# Side-chain swaps in an antibody against a chagasin family inhibitor

The target is a chagasin family peptidase inhibitor I42 from Caballeronia: MRSMTVRQADSGGAVALELDDELIVELGETPATGFRWSLAQDAASVLTSRGSTFTASKAQPGAGGIAIWRFVASGRGSARLVLKCVRAWEKEVSACATFQLDVSVSPRA

The starting binder is an antibody Fv: VH: QVQLQESGPGLVKPSETLSLTCTVSGFTDNYGDWHWVRQAPGKGLEWLGVIDPDGYTTYNTPFTSRLTISVDTSKNQFSLKLSSVTAADTAVYYCARSVSTYFDHWGQGTLVTVSS VL: EIVLTQSPDFQSVTPKEKVTITCRASQSVGGRLHWYQQKPDQSPKLLIKHKDYLESGIPSRFSGSGSGTDFTLTINSLEAEDAATYYCQQGNNNPWTFGQGTKLEIK

Predicted starting complex, target first:
């Protein structure tokens, strides 16, 4: 069982996992602006979400931090994971950033 | 090496709170989530809920108003509190660890009887 | 909630026979279907994960198959120690659910 971490710079790429591997997505976030990451495409055929957390910067209150999204590779096949940084309360959703990743999950050898 | 051990009172009066603790040892990874599962005498297994290492919980729908799962990382323990119990809550209570979408380790179980 | 229905509820079998237990899900669970063995007065033990992966330390006479909604646990040549109750479990949707169980007895 392996753990793989991806970040904004990995957006547009691909990862190959085996069943039961963990995928961790670390993305910058500044909640005081109202922008939060949300799942636009959850890749549910191959990933099970284990939720998300936020770790604030220690520099000062209201500063940004890192949103951490955790997944487990729980199904075989391929799917695209998409997260968008949006304000949920706006009538028109306006993304400040997008994260996209092609995920493939193979049988365990 | 990996062990989960349930502890707590075996007898609880109706309307009171059932309280159990699971002590966890021997894990060398941080991937597991921590569950409570119960089994009424002669019946099947019923999933109650889960807590992850960061403290986030998900509860089975019938229990959302009565169930609290918590973790104490300093003691390597997680706990169950089930309020307002009735005879229907009499069961063997298991703590269990999941990886991915299945349970890879189980405690030995502890019988809790709800009776006057 | 995904309901898992096992068949049969109970089976009395002769040693060395092939035993087949089925689990049907009320909606697709993909490959997130797992099997456990529970002997009297013991906790459940994982047998098969991801529908068809044998857990380490489990005898090779156990196997799993199926997909989507229809799954099968097979014991190819039954041994006396296989007398137990068998459960399927899905982890595709919360709440995670178990089948009602299949009790095997030795004739």
């Amino acid at each position: 069982m392996r753990s793989m971490t991806v970040r904004q710079a990995d957006s547009g790429g691909a990862v190959a996992l085996e069943l039961d591997d963990e995928l961790i997505v670390e993305l910058g976030e500044t909640p005081a602006t109202g922008f939060r990451w949300s799942l636009a495409q959850d890749a549910a055929s191959v990933l099970t979400s284990r939720g998300s957390t936020f770790t604030a910067s220690k520099a000062q209150p209201g500063a940004g931090g890192i949103a951490i999204w955790r997944f487990v590779a729980s199904g075989r096949g391929s799917a695209r994971l998409v997260l968008k940084c949006v304000r949920a309360w706006e009538k028109e959703v306006s993304a400040c950033a997008t994260f996209q990743l092609d995920v493939s999950v193979s049988p365990r050898a | 090496q990996v062990q989960l051990q349930e502890s707590g009172p075996g007898l609880v009066k109706p309307s009171e709170t059932l309280s159990l603790t699971c002590t966890v040892s021997g894990f060398t990874d941080n991937y597991g989530d921590w569950h409570w599962v119960r089994q009424a005498p002669g019946k099947g297994l019923e999933w109650l809920g889960v807590i992850d290492p960061d403290g986030y919980t998900t509860y089975n729908t019938p229990f959302t108003s009565r169930l609290t799962i918590s973790v104490d990382t300093s003691k390597n323990q997680f706990s169950l509190k089930l309020s307002s119990v009735t005879a229907a809550d009499t069961a063997v209570y298991y703590c269990a660890r999941s990886v991915s979408t299945y349970f890879d380790h189980w405690g030995q179980g502890t019988l809790v009887t709800v009776s006057s | 909630e995904i309901v898992l229905t096992q068949s049969p509820d109970f089976q009395s079998v002769t040693p060395k026979e092939k035993v087949t237990i089925t689990c049907r899900a009320s909606q697709s669970v993909g490959g997130r279907l797992h099997w456990y063995q529970q002997k009297p007065d013991q906790s459940p033990k994982l047998l098969i994960k991801h529908k068809d992966y044998l857990e380490s330390g489990i005898p090779s006479r156990f196997s799993g198959s199926g997909s989507g909604t229809d799954f099968t646990l097979t014991i190819n040549s039954l041994e006396a120690e296989d007398a137990a109750t068998y459960y399927c479990q899905q982890g595709n949707n919360n709440p995670w659910t178990f089948g009602q169980g299949t009790k095997l007895e030795i004739k």

The site spans target strand residues, including D20, E22 and R50, and loop residues, including M1, L19, A44, S74, R76, P107 and R108. Numbering runs sequentially along each chain, without an antibody numbering scheme.

Every structure and binding effect here, however plausible, is computed rather than measured. Each round makes one swap in the working design, the best variant so far.

## Round 1: What does heavy-chain Y31N do in CDR-H1?

Result: Predicted affinity is about unchanged, and the working design keeps tyrosine. Heavy-chain Y31 rests against target M1 and E22 and makes a backbone hydrogen bond to target R50. Asparagine keeps that bond but loses the packing, suggesting that the ring adds little in this setting.

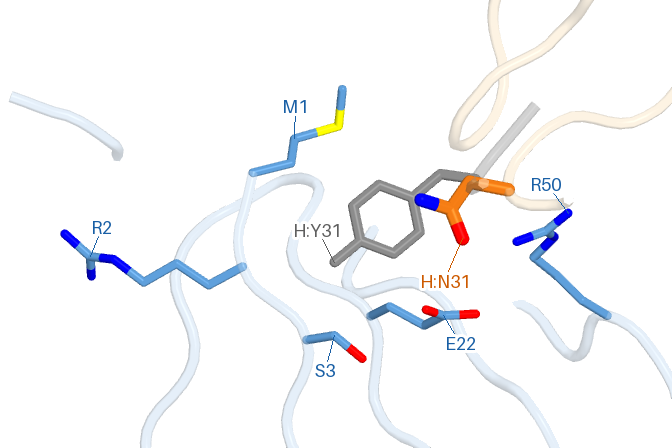
Heavy-chain Y31N near target M1, E22 and R50, with the old side chain gray, the new one orange and target residues blue. In every panel, a dashed line is a polar contact in that particular model; the description keeps to bonds found in a majority of the models.

## Round 2: How does light-chain R32L fare in CDR-L1?

Result: Predicted affinity falls sharply. The arginine hydrogen-bonds to the backbone of target A44 and S74, and also bonds to and lies against the S74 side chain. Leucine has no polar group to do this, a likely reason why the variant cannot be reliably placed on the target.

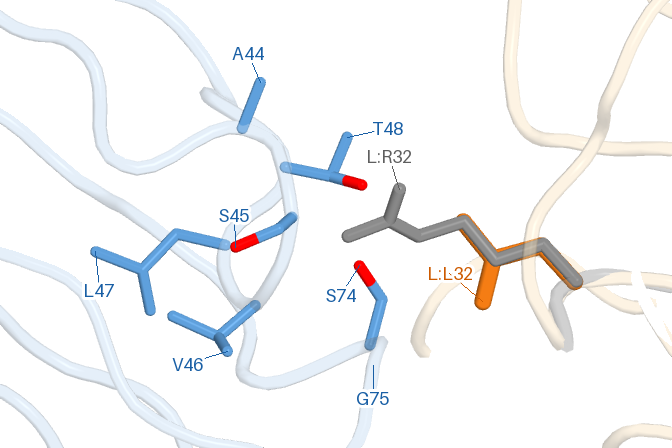
Light-chain R32L, overlaid on the working design's pose near target A44 and S74.

## Round 3: What follows from light-chain Y53E in CDR-L2?

Result: The swap brings a large predicted loss. The tyrosine nestles against target L19, R76, P107 and R108 and hydrogen-bonds to the R108 backbone. Glutamate might seem to suit those arginines, but no dependable binding mode emerges. Charge probably cannot replace the ring's broad surface.

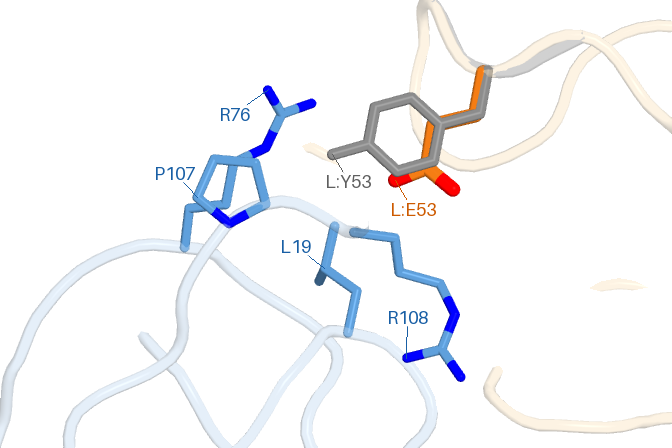
Light-chain Y53E, overlaid on the working design's pose near target L19, R76, P107 and R108.

## Round 4: What happens with heavy-chain S100R in CDR-H3?

Result: It comes out far behind in the prediction. The serine hydrogen-bonds to target D20. Arginine could in principle pair with that acid, yet the modelled complex becomes uncertain. The longer side chain may crowd a spot where a small hydroxyl fits.

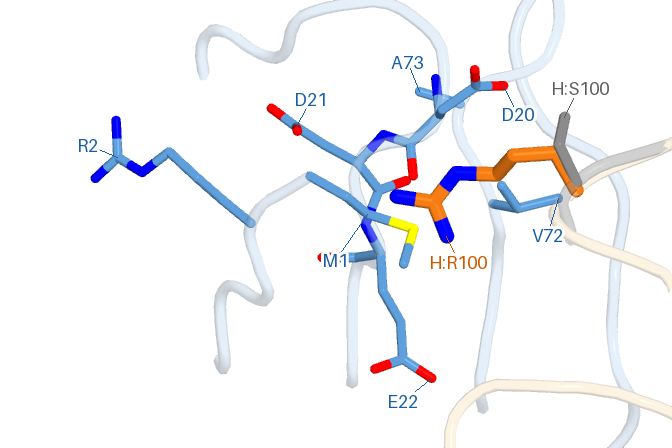
Heavy-chain S100R, overlaid on the working design's pose near target M1, D20 and E22.

## Round 5: Where does light-chain Y53T land?

Result: Predicted affinity falls a long way. Threonine offers a hydroxyl, but probably cannot reach the target R108 backbone or cover target L19 and P107 as tyrosine does. Its own contacts remain unresolved.

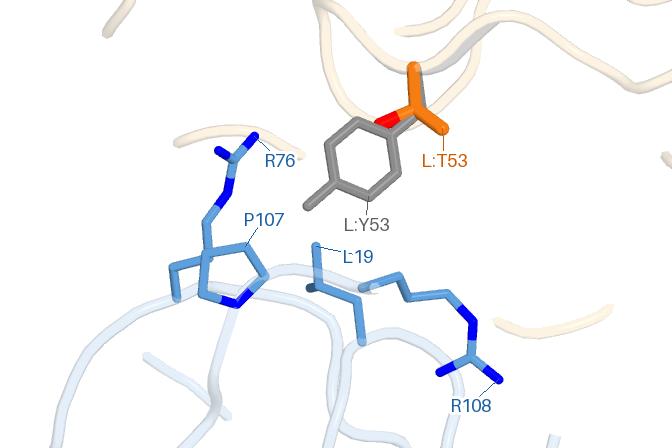
Light-chain Y53T, overlaid on the working design's pose near target L19, P107 and R108.

## Round 6: What does light-chain R32K change?

Result: The predicted loss is large, even with the positive charge preserved. Arginine's flat guanidinium group can donate hydrogen bonds in several directions, here to target A44 and S74. Lysine yields no trustworthy pose, perhaps because its single amine cannot span the same partners.

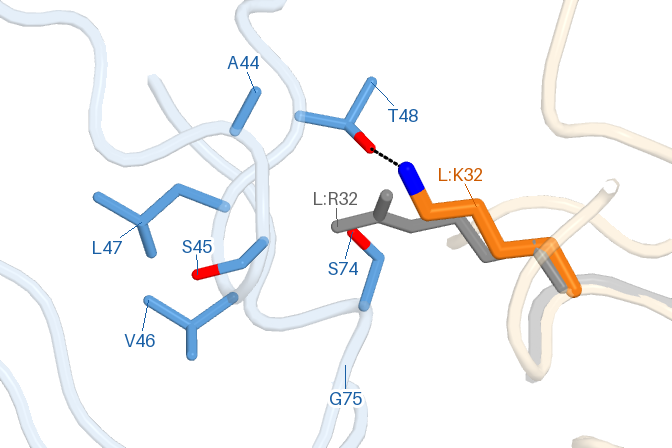
Light-chain R32K beside target A44, S45 and S74.

## Round 7: How does heavy-chain T101S play out in CDR-H3?

Result: The prediction is roughly level, so threonine stays. It only grazes target T48 and S74, and serine grazes S74 alone. Elsewhere, heavy-chain Y31 gains a hydrogen bond to target E22 and packing against target R50, while heavy-chain V99 loses its packing against target M1. These shifts appear to have little net effect.

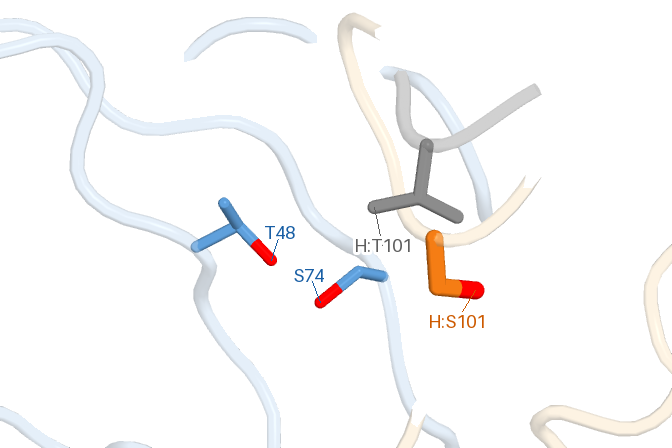
Heavy-chain T101S beside target T48 and S74.

## Round 8: What comes of light-chain R32Y?

Result: This variant finishes far behind in the prediction. Tyrosine can hydrogen-bond, but one hydroxyl on a rigid ring seems a poor substitute for arginine's links to target A44 and S74. No convincing arrangement of the complex appears.

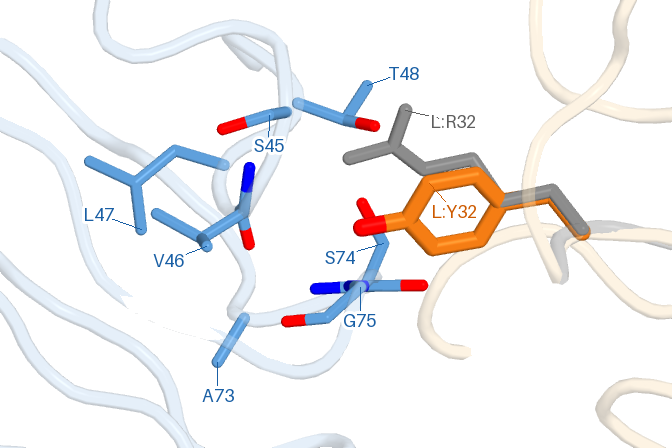
Light-chain R32Y, overlaid on the working design's pose near target S45, T48 and S74.

## Round 9: How does light-chain R32W compare?

Result: Predicted affinity falls steeply, and the binder's placement is unclear. Tryptophan supplies plenty of surface but only one side-chain donor. Together with leucine, lysine and tyrosine, it suggests that arginine's hydrogen-bond geometry matters more here than bulk or charge alone.

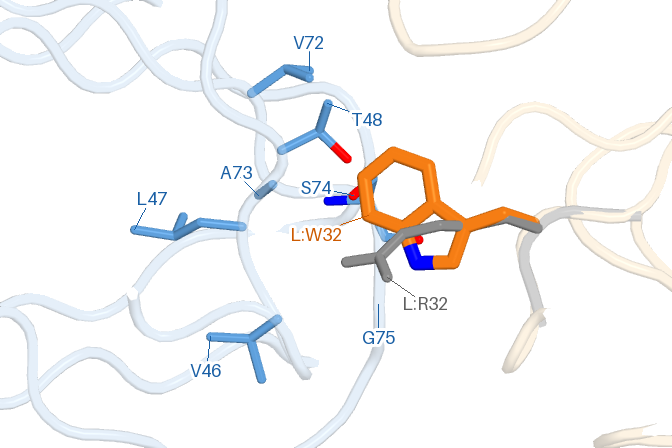
Light-chain R32W, overlaid on the working design's pose near target V46, T48 and S74.

## Round 10: What is the effect of light-chain H50I in CDR-L2?

Result: A large predicted loss follows. The histidine lies against target L19 and D20, hydrogen-bonds to D20 and makes a backbone hydrogen bond to target R76. Isoleucine gives no reliable pose, plausibly because it puts a branched hydrocarbon beside an acid that needs a polar partner.

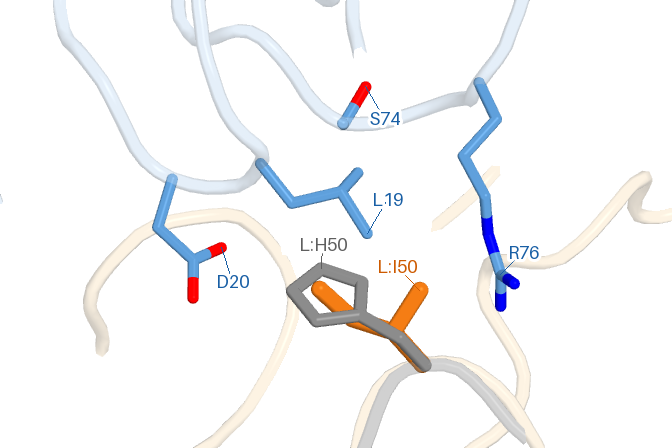
Light-chain H50I, overlaid on the working design's pose near target L19, D20 and R76.

## Round 11: What does heavy-chain Y102H do in CDR-H3?

Result: Histidine comes out far behind in the prediction. The tyrosine both presses against target D20 and hydrogen-bonds to it. A shorter ring may not reach the acid, though the variant's structure is too uncertain to show this.

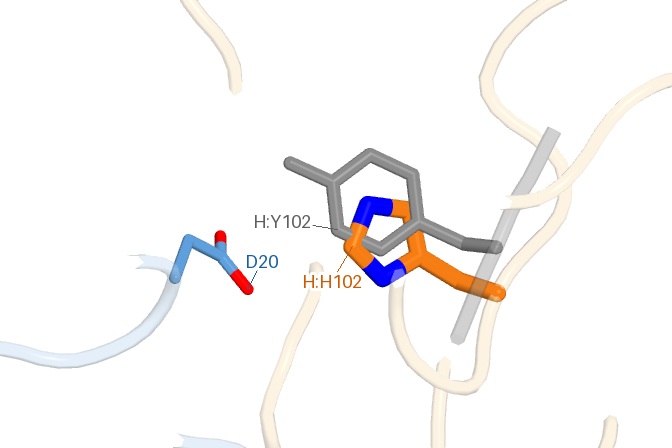
Heavy-chain Y102H beside target D20.

## Round 12: How does heavy-chain Y102W fare?

Result: Predicted affinity falls heavily, with no well-defined complex. Tryptophan is aromatic but lacks the hydroxyl that tyrosine offers target D20. With both a smaller and a larger ring disfavored, the placement of that hydroxyl looks important.

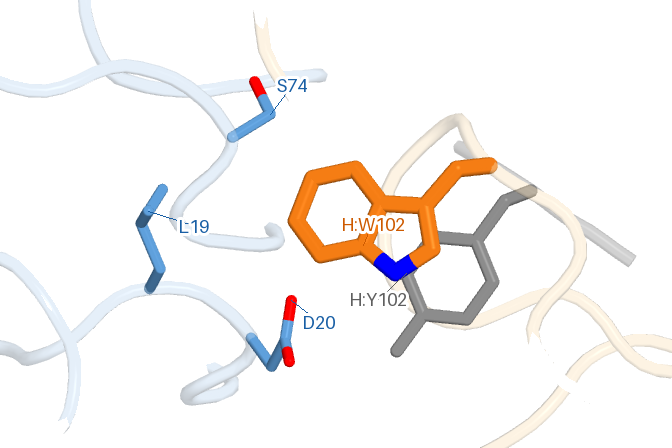
Heavy-chain Y102W beside target L19, D20 and S74.

## Round 13: What happens with heavy-chain V99R in CDR-H3?

Result: Predicted affinity rises, and the swap joins the working design. Like valine, arginine lies against target M1, whose nonpolar side chain may suit its hydrocarbon stem. Meanwhile, heavy-chain Y31 gains packing and a hydrogen bond with target R70. The arginine forms no salt bridge to the target, so the benefit may be indirect.

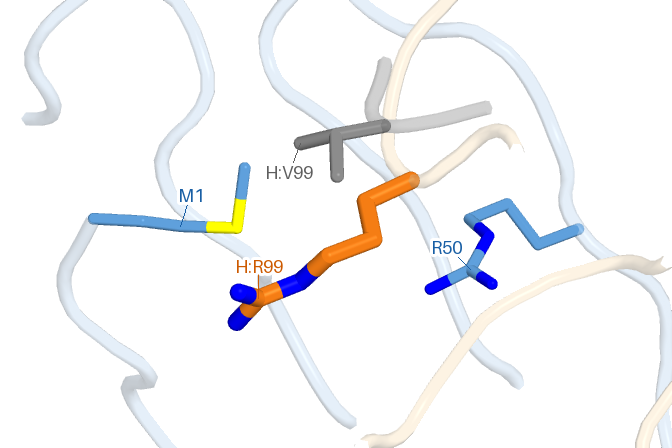
Heavy-chain V99R beside target M1 and R50.

## Round 14: Where does light-chain D52Y in CDR-L2 land?

Result: Against the updated working design, it is a large predicted loss. The aspartate forms a salt bridge with target R76, which neutral tyrosine cannot keep, and the pose becomes doubtful. Removing the acid may also leave the repulsion between light-chain K51 and target R76 unbalanced.

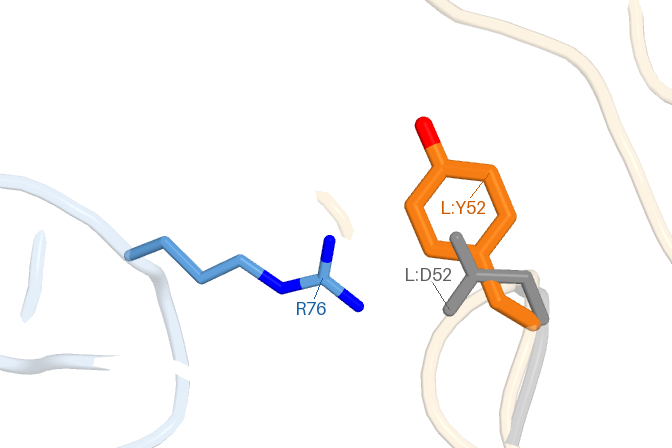
Light-chain D52Y, overlaid on the working design's pose near target R76.

## Round 15: What follows from heavy-chain G32V in CDR-H1?

Result: Valine comes out far ahead in the prediction and is carried forward. Both residues only brush target R50, so their direct contacts do not explain the gain. Heavy-chain P53, however, now settles against that arginine. Valine restricts the backbone more than glycine does and may help position the surrounding loops.

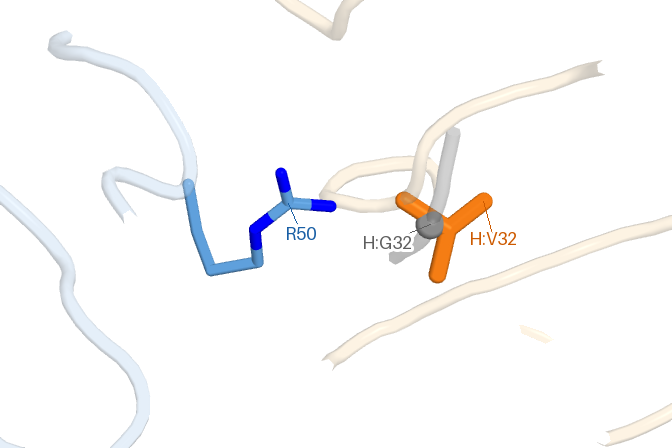
Heavy-chain G32V near target R50, with the previous binder overlaid on the new pose.

## Round 16: What does heavy-chain Y56K change in CDR-H2?

Result: Predicted affinity falls sharply, and tyrosine stays. It has no consistent contact with the target, and the lysine variant cannot be placed with confidence, so contacts leave this loss unexplained. The ring might support the shape of its loop.

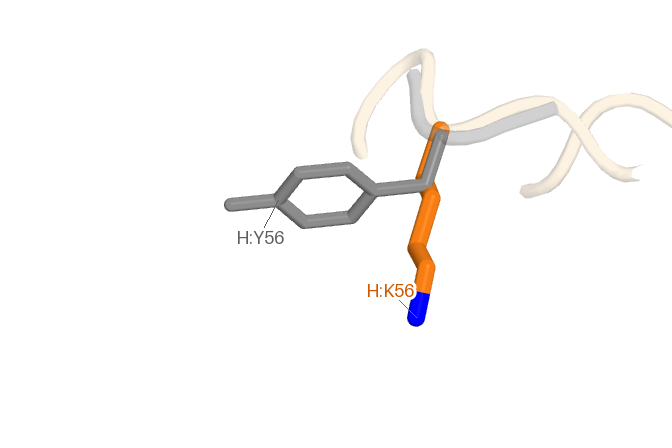
Heavy-chain Y56K, overlaid on the working design's pose, with no target residue close enough to draw.

## What this target wants from a binder

The best design carries heavy-chain V99R and G32V and comes out far ahead of the start in the prediction: VH: QVQLQESGPGLVKPSETLSLTCTVSGFTDNYVDWHWVRQAPGKGLEWLGVIDPDGYTTYNTPFTSRLTISVDTSKNQFSLKLSSVTAADTAVYYCARSRSTYFDHWGQGTLVTVSS VL: EIVLTQSPDFQSVTPKEKVTITCRASQSVGGRLHWYQQKPDQSPKLLIKHKDYLESGIPSRFSGSGSGTDFTLTINSLEAEDAATYYCQQGNNNPWTFGQGTKLEIK

Its interface is modelled with confidence. Target R50 forms a salt bridge with heavy-chain D33, lies against heavy-chain P53 and has backbone hydrogen bonds with heavy-chain S98 and R99. Target D20 pairs with light-chain K49 and hydrogen-bonds to light-chain H50 and heavy-chain Y102.

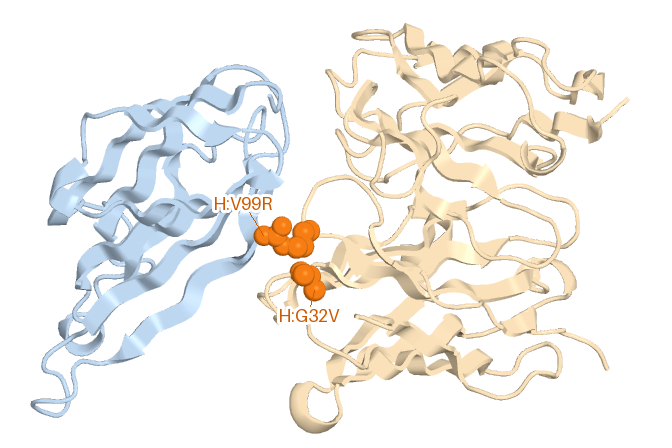
The final complex, with the target pale blue, the binder pale orange and side chains that differ from the start as orange spheres.

The predictions favor precisely shaped polar partners: arginine at light-chain 32 for the target backbone around A44 and S74, and histidine at light-chain 50 with tyrosine at heavy-chain 102 for target D20. They also favor aspartate at light-chain 52 opposite target R76, and tyrosine at light-chain 53 across target L19, P107 and R108. Every replacement tried at these positions brings a large predicted loss, even those that keep the charge or an aromatic ring.

On the heavy chain, the predictions favor arginine at 99 with valine at 32, apparently through contacts that other residues make with target R70 and R50. Heavy-chain 31 and 101 tolerate the smaller residues tried in the starting design. The predictions argue against arginine at heavy-chain 100, despite the nearby acid, and against lysine at heavy-chain 56, where tyrosine seems to matter without steadily touching the target.